# Mutating a minibinder against a cyanobacterial WD-repeat protein

The target, a WD-repeat protein from Cyanophyceae (possibly one domain of it): MADPHPPDSEAWPESVTDIAGYNEQSLRTLVRALHLSPKGEFSLILVRCNEASLRERMRHRLRELSHLPIRELVLPASVKTLFTSIKTELGDEQPQALMIFGLESVSALDEVLTSANLVRPEFRKSFPFPLVLWVNDEIWPKLMRLVPDLTNWSAPSIKFSSPPDS

The starting design, a 72-residue minibinder: RRRRRFRSSFEELERLIEELFEEVDDEEFEQVFSRFFRRNRRRLESGDDGSGYRSDALEDAWAEYLEEFLSA

Predicted starting complex, target first:
Amino acid sequence: MADPHPPDSEAWPESVTDIAGYNEQSLRTLVRALHLSPKGEFSLILVRCNEASLRERMRHRLRELSHLPIRELVLPASVKTLFTSIKTELGDEQPQALMIFGLESVSALDEVLTSANLVRPEFRKSFPFPLVLWVNDEIWPKLMRLVPDLTNWSAPSIKFSSPPDS
Amino acid sequence: RRRRRFRSSFEELERLIEELFEEVDDEEFEQVFSRFFRRNRRRLESGDDGSGYRSDALEDAWAEYLEEFLSA
Repeated sequence: MADPHPPDSEAWPESVTDIAGYNEQSLRTLVRALHLSPKGEFSLILVRCNEASLRERMRHRLRELSHLPIRELVLPASVKTLFTSIKTELGDEQPQALMIFGLESVSALDEVLTSANLVRPEFRKSFPFPLVLWVNDEIWPKLMRLVPDLTNWSAPSIKFSSPPDS
Repeated sequence: RRRRRFRSSFEELERLIEELFEEVDDEEFEQVFSRFFRRNRRRLESGDDGSGYRSDALEDAWAEYLEEFLSA
């Protein structure tokens, strides 16, 4: 007699459908967070997403659904601080929201994260708009450990889930 | 100058940071952090166990460093 397998091995379409529904709700939550953020105030939004192609799809859908001019910044591996990277990217521009990508590629990640926490008061003064950090599960615990005071100011994270086929 | 109570006042840290940004441009700002992290490597490495204690100790060191830097 062969070992029993889960009777729902073909239930992956249902599991994929559950993931798609979950991600749709997460996307709606992110859109609402951006729309309900107070004008002229700094806010931090944390987005967890482990898969690059999913991130790209959600990023594109977000721009379509939000109807906001959302600015994006992909951090180079050589970045020294988050604060100056944002300042240099924006110059005098005042976007309605800014998305930060590329934390997973940063060579001095611990120092970059720590510096953001150490100058957190300046974020509120300099960036009076929602700042959205896109992170993966490798970065998430480092963010919580190294940036505890800045992340304590954020709402619960928004997570996009990937299918279990990798 | 040494201050035992740096971790007790957010307003003190905010004031030091405001003064720092008045004194340095963006390039100098990044150099300040590079020097700070170099001098405090031990605190950074010993805090890898994820304790919040290390975060507080590093912030106290940061405030002390800023007071020294701005006094020069």

The site is mostly helical. The target's F83, L118, V119 and P121 offer nonpolar surface, flanked by charged residues such as K87, E111, R120 and K125. Every target residue named here is numbered 80 or higher; lower numbers belong to the binder. Each variant is built on, and compared with, the best design so far: the incumbent. All structures and outcomes here are computed, not measured.

1. Q: Is L13N predicted to weaken or strengthen association with the target? A: It weakens it sharply, leaving no reliable pose. L13, in helix 1, has no steady target contact, so lost contacts don't explain this. Asparagine may disturb the helix or the binder's own packing.

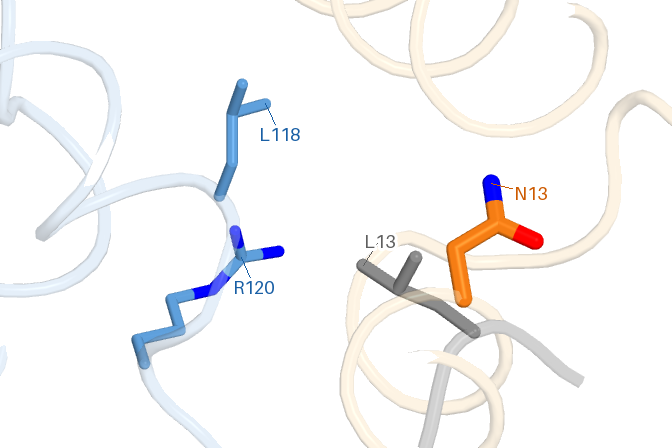
L13N overlaid on the earlier pose near target L118 and R120, with the old side chain gray, the new one orange and target residues blue. Each close-up shows one of several predicted models, with close polar atoms joined by dashes; some don't hold up in repeat predictions, and the text doesn't count them.

2. Q: Does L13M with E14L, D26P and F37W come out better, worse or tied in the prediction? A: Far worse, and the model cannot place the binder confidently. In the incumbent, E14 rests on the target's P121, D26 forms a salt bridge with K87, and F37 lies against E111, T114, S115 and L118. Losing that bridge or crowding in a tryptophan could each contribute.

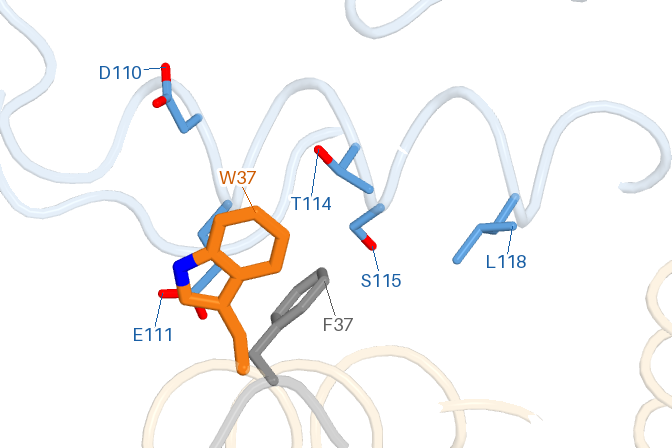
F37W with target D110, E111, T114, S115 and L118.

3. Q: Is E30Y harmful or helpful in the model? A: Very harmful, apparently. E30, in helix 2, touches the target's K80 and hydrogen-bonds to T84. Tyrosine hydrogen-bonds to K80 but gives up T84, while F29, F33 and F37 also lose some packing. The bulky ring may shift the helix.

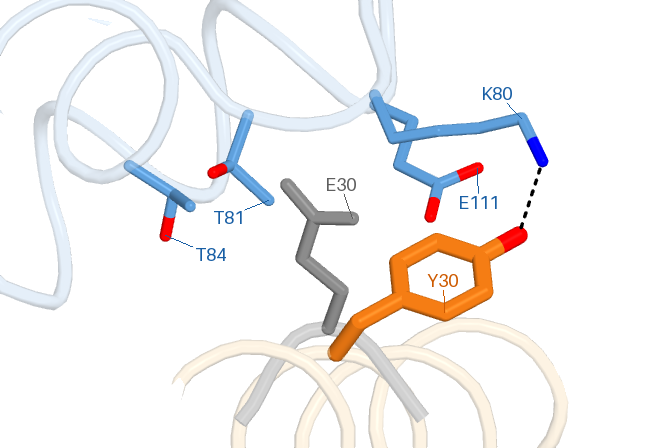
E30Y with target K80, T81, T84 and E111.

4. Q: Should F10E weaken or strengthen predicted binding? A: It strengthens it. F10, in helix 1, packs against the target's R120 and P121, whereas glutamate forms salt bridges with R120 and R124. An acid seems to suit this basic patch better than a ring. Nearby, L13 replaces I17 against P121. F10E joins the incumbent.

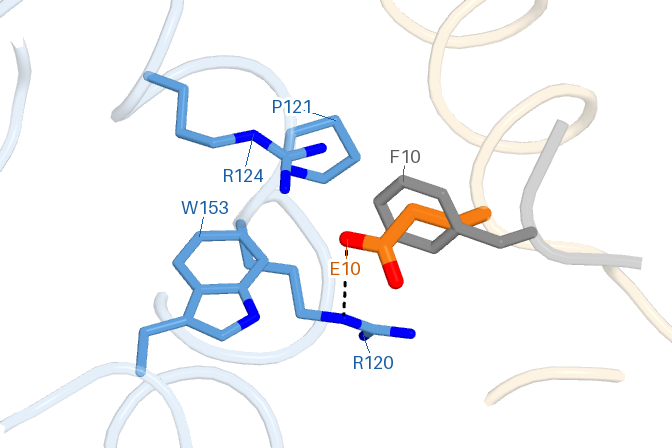
F10E with target R120, P121, R124 and W153.

5. Q: Better, worse or tie: how does the model rate F29L, E30P, F33H and F36H together? A: Far worse, with no dependable pose. These helix 2 phenylalanines cover the target's L118 and V119, and E30 hydrogen-bonds to T84. Histidines make that face more polar and proline can kink a helix, but the effects cannot be separated.

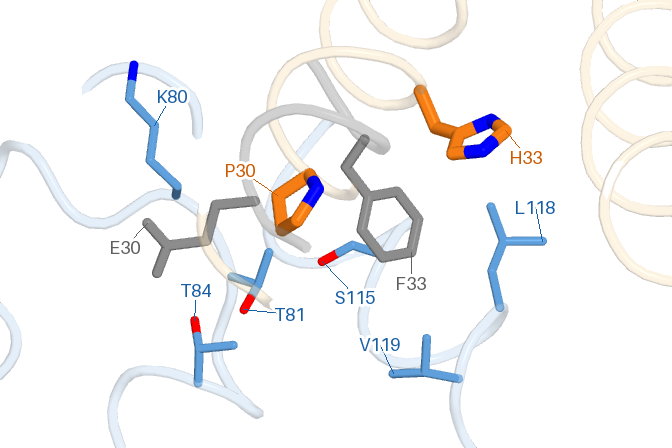
F33H and E30P overlaid on the earlier pose, with target K80, T81, T84, S115, L118 and V119.

6. Q: Is F33I expected to harm or help? A: It appears to help. F33 touches the target's S115, L118 and V119, and isoleucine keeps only S115. Elsewhere, F29 gains T81 and I17 trades E122 for P121, though E10 loses its bridge to R124. A smaller hydrophobic side chain may let its neighbors settle more comfortably. F33I is kept.

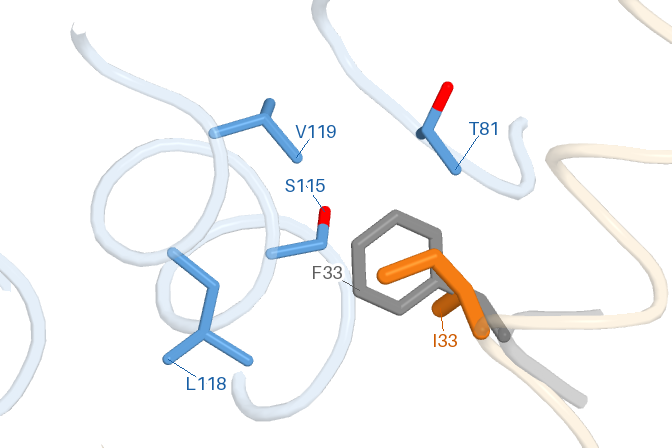
F33I with target T81, S115, L118 and V119.

7. Q: Does F6K weaken or strengthen the modelled association? A: It does neither. Position 6 lies in a loop, where neither side chain makes steady contact with the target. The incumbent stays.

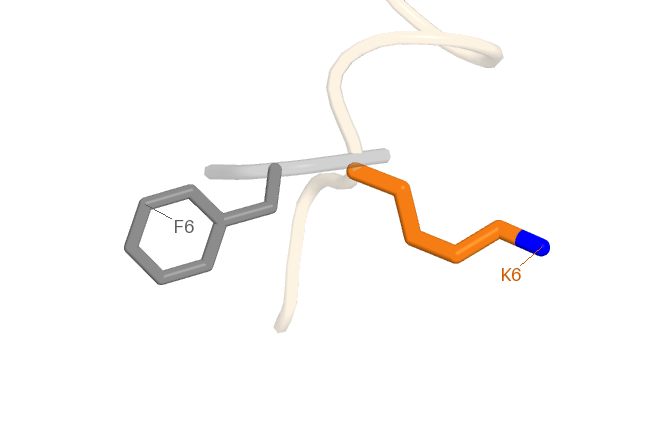
F6K, with the old binder overlaid on the new pose and no target residue close enough to draw.

8. Q: Is the variant with D26Y, E30S, E59Y and W62N predicted to be better, worse or tied? A: Far worse, and its placement is uncertain. It removes the acids through which D26 and E59 pair with the target's K87 and R120. It also shortens E30, a partner of T84, and replaces W62, which packs on L118 and hydrogen-bonds to its backbone. Any of these could matter.

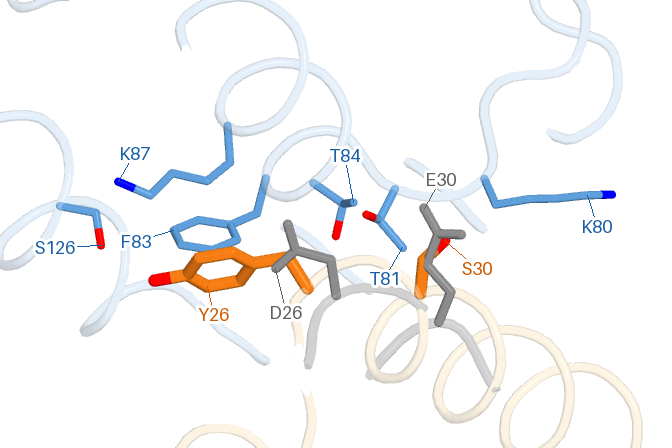
D26Y and E30S with target K80, T81, F83, T84, K87 and S126.

9. Q: Do I17L, F37T, S55V and W62F together look harmful or helpful in the model? A: Helpful. L17 keeps the target's V119 and P121 and adds E122. T37 lets go of L118 but retains E111, T114 and S115, polar neighbors that plausibly suit threonine. In helix 3, V55 makes a new nonpolar contact with P148, and F62 stays on L118 without tryptophan's hydrogen bond. E30 also gains a hydrogen bond to T81, while D26 and F29 leave T84. The mutations share the credit, and all are carried forward.

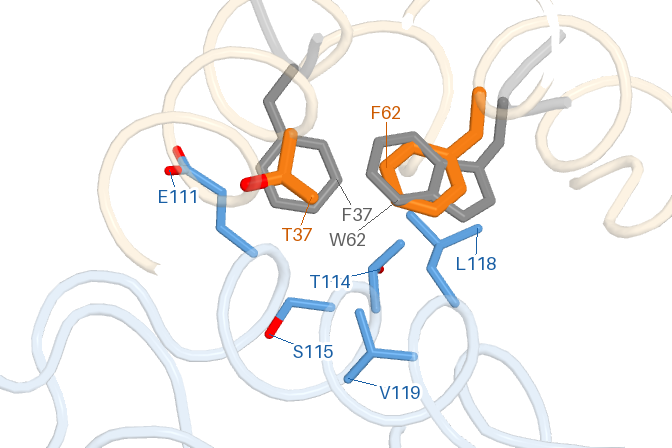
F37T and W62F with target E111, T114, S115, L118 and V119.

10. Q: Would E10K, L13M, R41A and S46Y weaken or strengthen predicted binding? A: They weaken it. K10 replaces salt bridges to the target's R120 and R124 with a positive charge beside R120. A41 still touches E111 but cannot pair with its charge. M13, like leucine, only grazes the target, and Y46 loses a faint contact with R145. The charge changes are the likeliest causes, though neither is isolated.

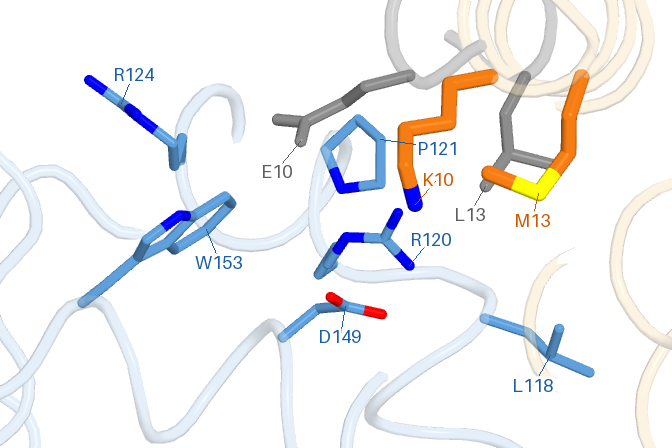
E10K and L13M with target L118, R120, P121, R124, D149 and W153.

11. Q: Better, worse or tie: what is the prediction for A63V? A: A tie. Neither residue at this helix 3 position steadily touches the target. R41 gains packing on E111 and E30 loses its hydrogen bond to T81, with little net effect. A63 stays.

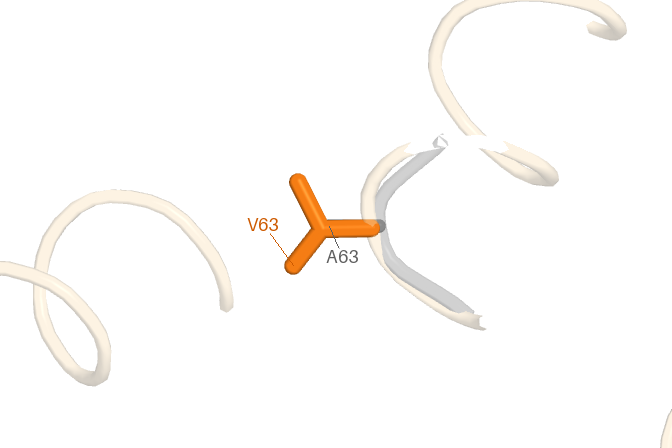
A63V, with no target residue close enough to draw.

12. Q: Is E10D computed to be harmful or helpful? A: Neither, apparently. The shorter acid keeps the salt bridge to the target's R120 but misses R124, suggesting that R120 is the more important partner. The incumbent keeps E10.

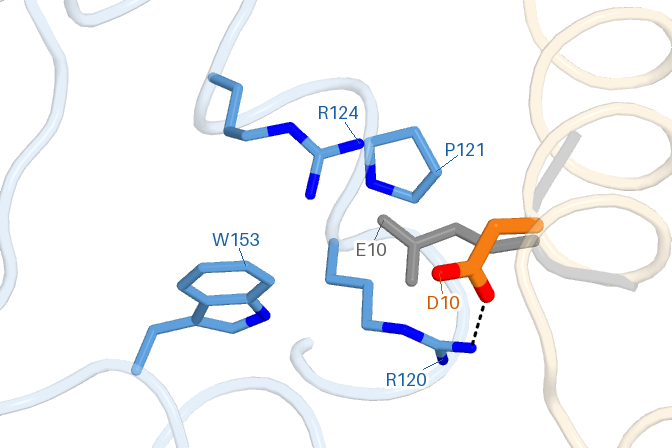
E10D with target R120, P121, R124 and W153.

13. Q: Are S34A, T37F, L44A and G50P expected to weaken or strengthen the association? A: They weaken it. L44, in helix 2, packs against the target's D110, E111 and T114 and makes a backbone hydrogen bond to R145; alanine loses all of this. F37 touches the same residues as threonine, while A34 and the loop's P50 have no steady contacts. The lost leucine packing is a plausible cause.

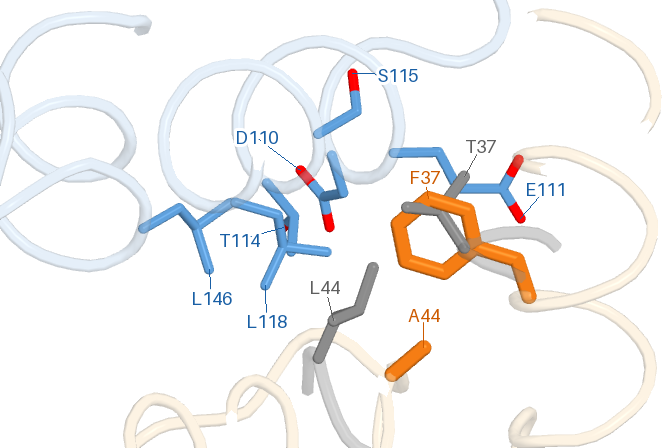
T37F and L44A with target D110, E111, T114, S115, L118 and L146.

14. Q: Does the model rate E19R, T37F, L44A and E68G as better, worse or tied? A: Worse. Positions 19 and 68 make no steady target contact before or after. Again A44 loses its contacts, F37 adds none, and F29 slips off the target's F83. The repeat points toward T37F, L44A or both, without distinguishing them.

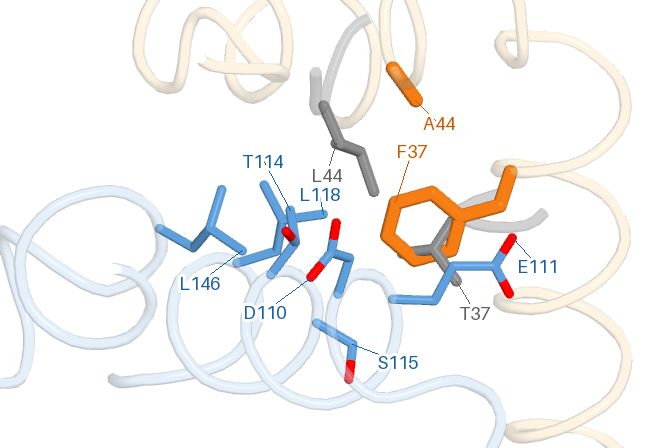
T37F and L44A beside target D110, E111, T114, S115, L118 and L146.

15. Q: Is D26L predicted to be harmful or helpful? A: Very harmful, it seems, as no trustworthy pose remains. D26, in helix 2, forms a salt bridge with the target's K87, which leucine cannot do. This lone mutation suggests that the aspartate is an anchor, and its loss may also have contributed in variants 2 and 8.

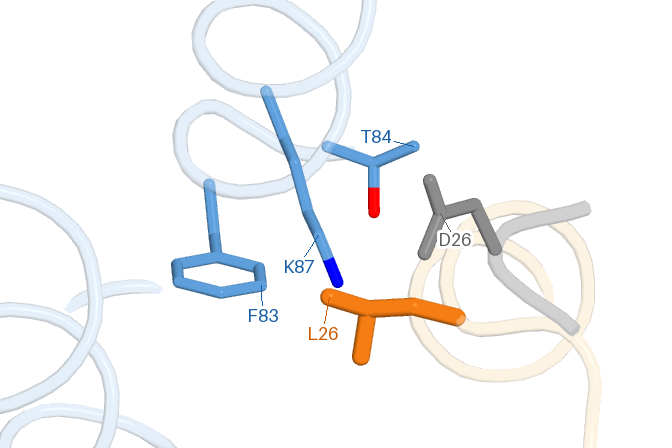
D26L overlaid on the earlier pose, with target F83, T84 and K87.

16. Q: Do E18D, D26L, I33F and R38P weaken or strengthen modelled binding? A: They weaken it greatly, and the pose is unresolved. E18D shortens the acid paired with the target's K125, I33F restores bulk near S115 and V119, and R38P puts proline where arginine only brushed E111. D26L alone already causes a large predicted drop, so little can be inferred about the others.

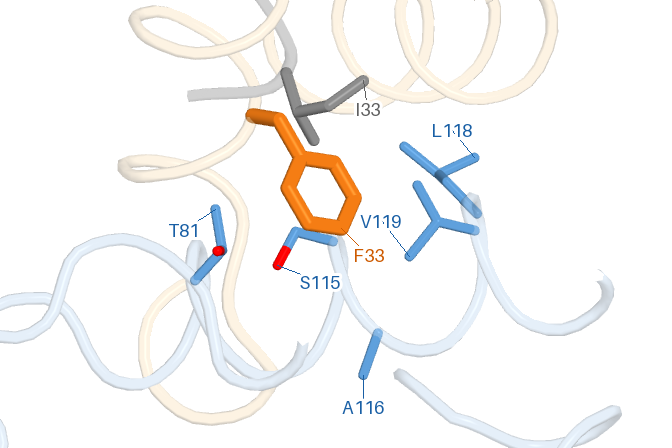
I33F overlaid on the earlier pose, with target T81, S115, A116, L118 and V119.

The best design overall is variant 9, carrying F10E, I17L, F33I, F37T, S55V and W62F. It is predicted to bind far better than the start, with a confidently modelled interface.

Its sequence: RRRRRFRSSEEELERLLEELFEEVDDEEFEQVISRFTRRNRRRLESGDDGSGYRVDALEDAFAEYLEEFLSA

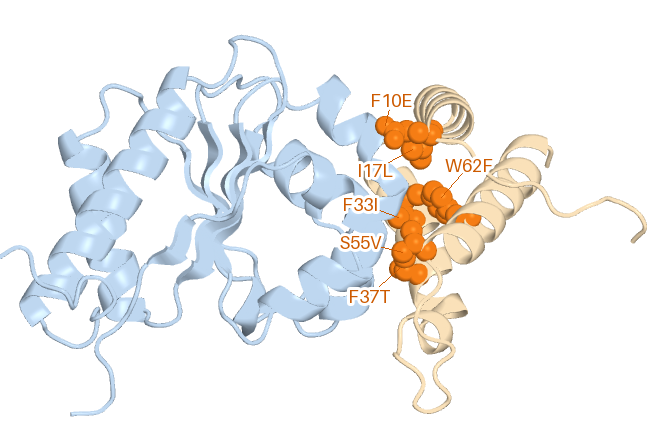
The final complex, with the target pale blue, the binder pale orange and side chains that differ from the start as orange spheres.

So what does this target want? The predictions favor a hydrophobic center ringed by matched charges. The clearest evidence is for aspartate at binder position 26, facing the target's K87, and either acid at 10, facing R120. E14 and E18 also pair with K125, E59 with R120, and R41 with E111.

In the center, the favored design places L17, F21, F29, I33, F36 and F62 over the target's F83, L118, V119 and P121, with isoleucine preferred to phenylalanine at 33. E30 and T37 meet polar surface, L44 packs by D110 and T114, and V55 reaches P148, although the last three were only changed alongside other mutations.

The predictions argue against losing the acid at 26, tyrosine at 30 and asparagine at 13. Less certainly, they discourage lysine at 10, prolines in helix 2, and phenylalanine at 37 combined with alanine at 44.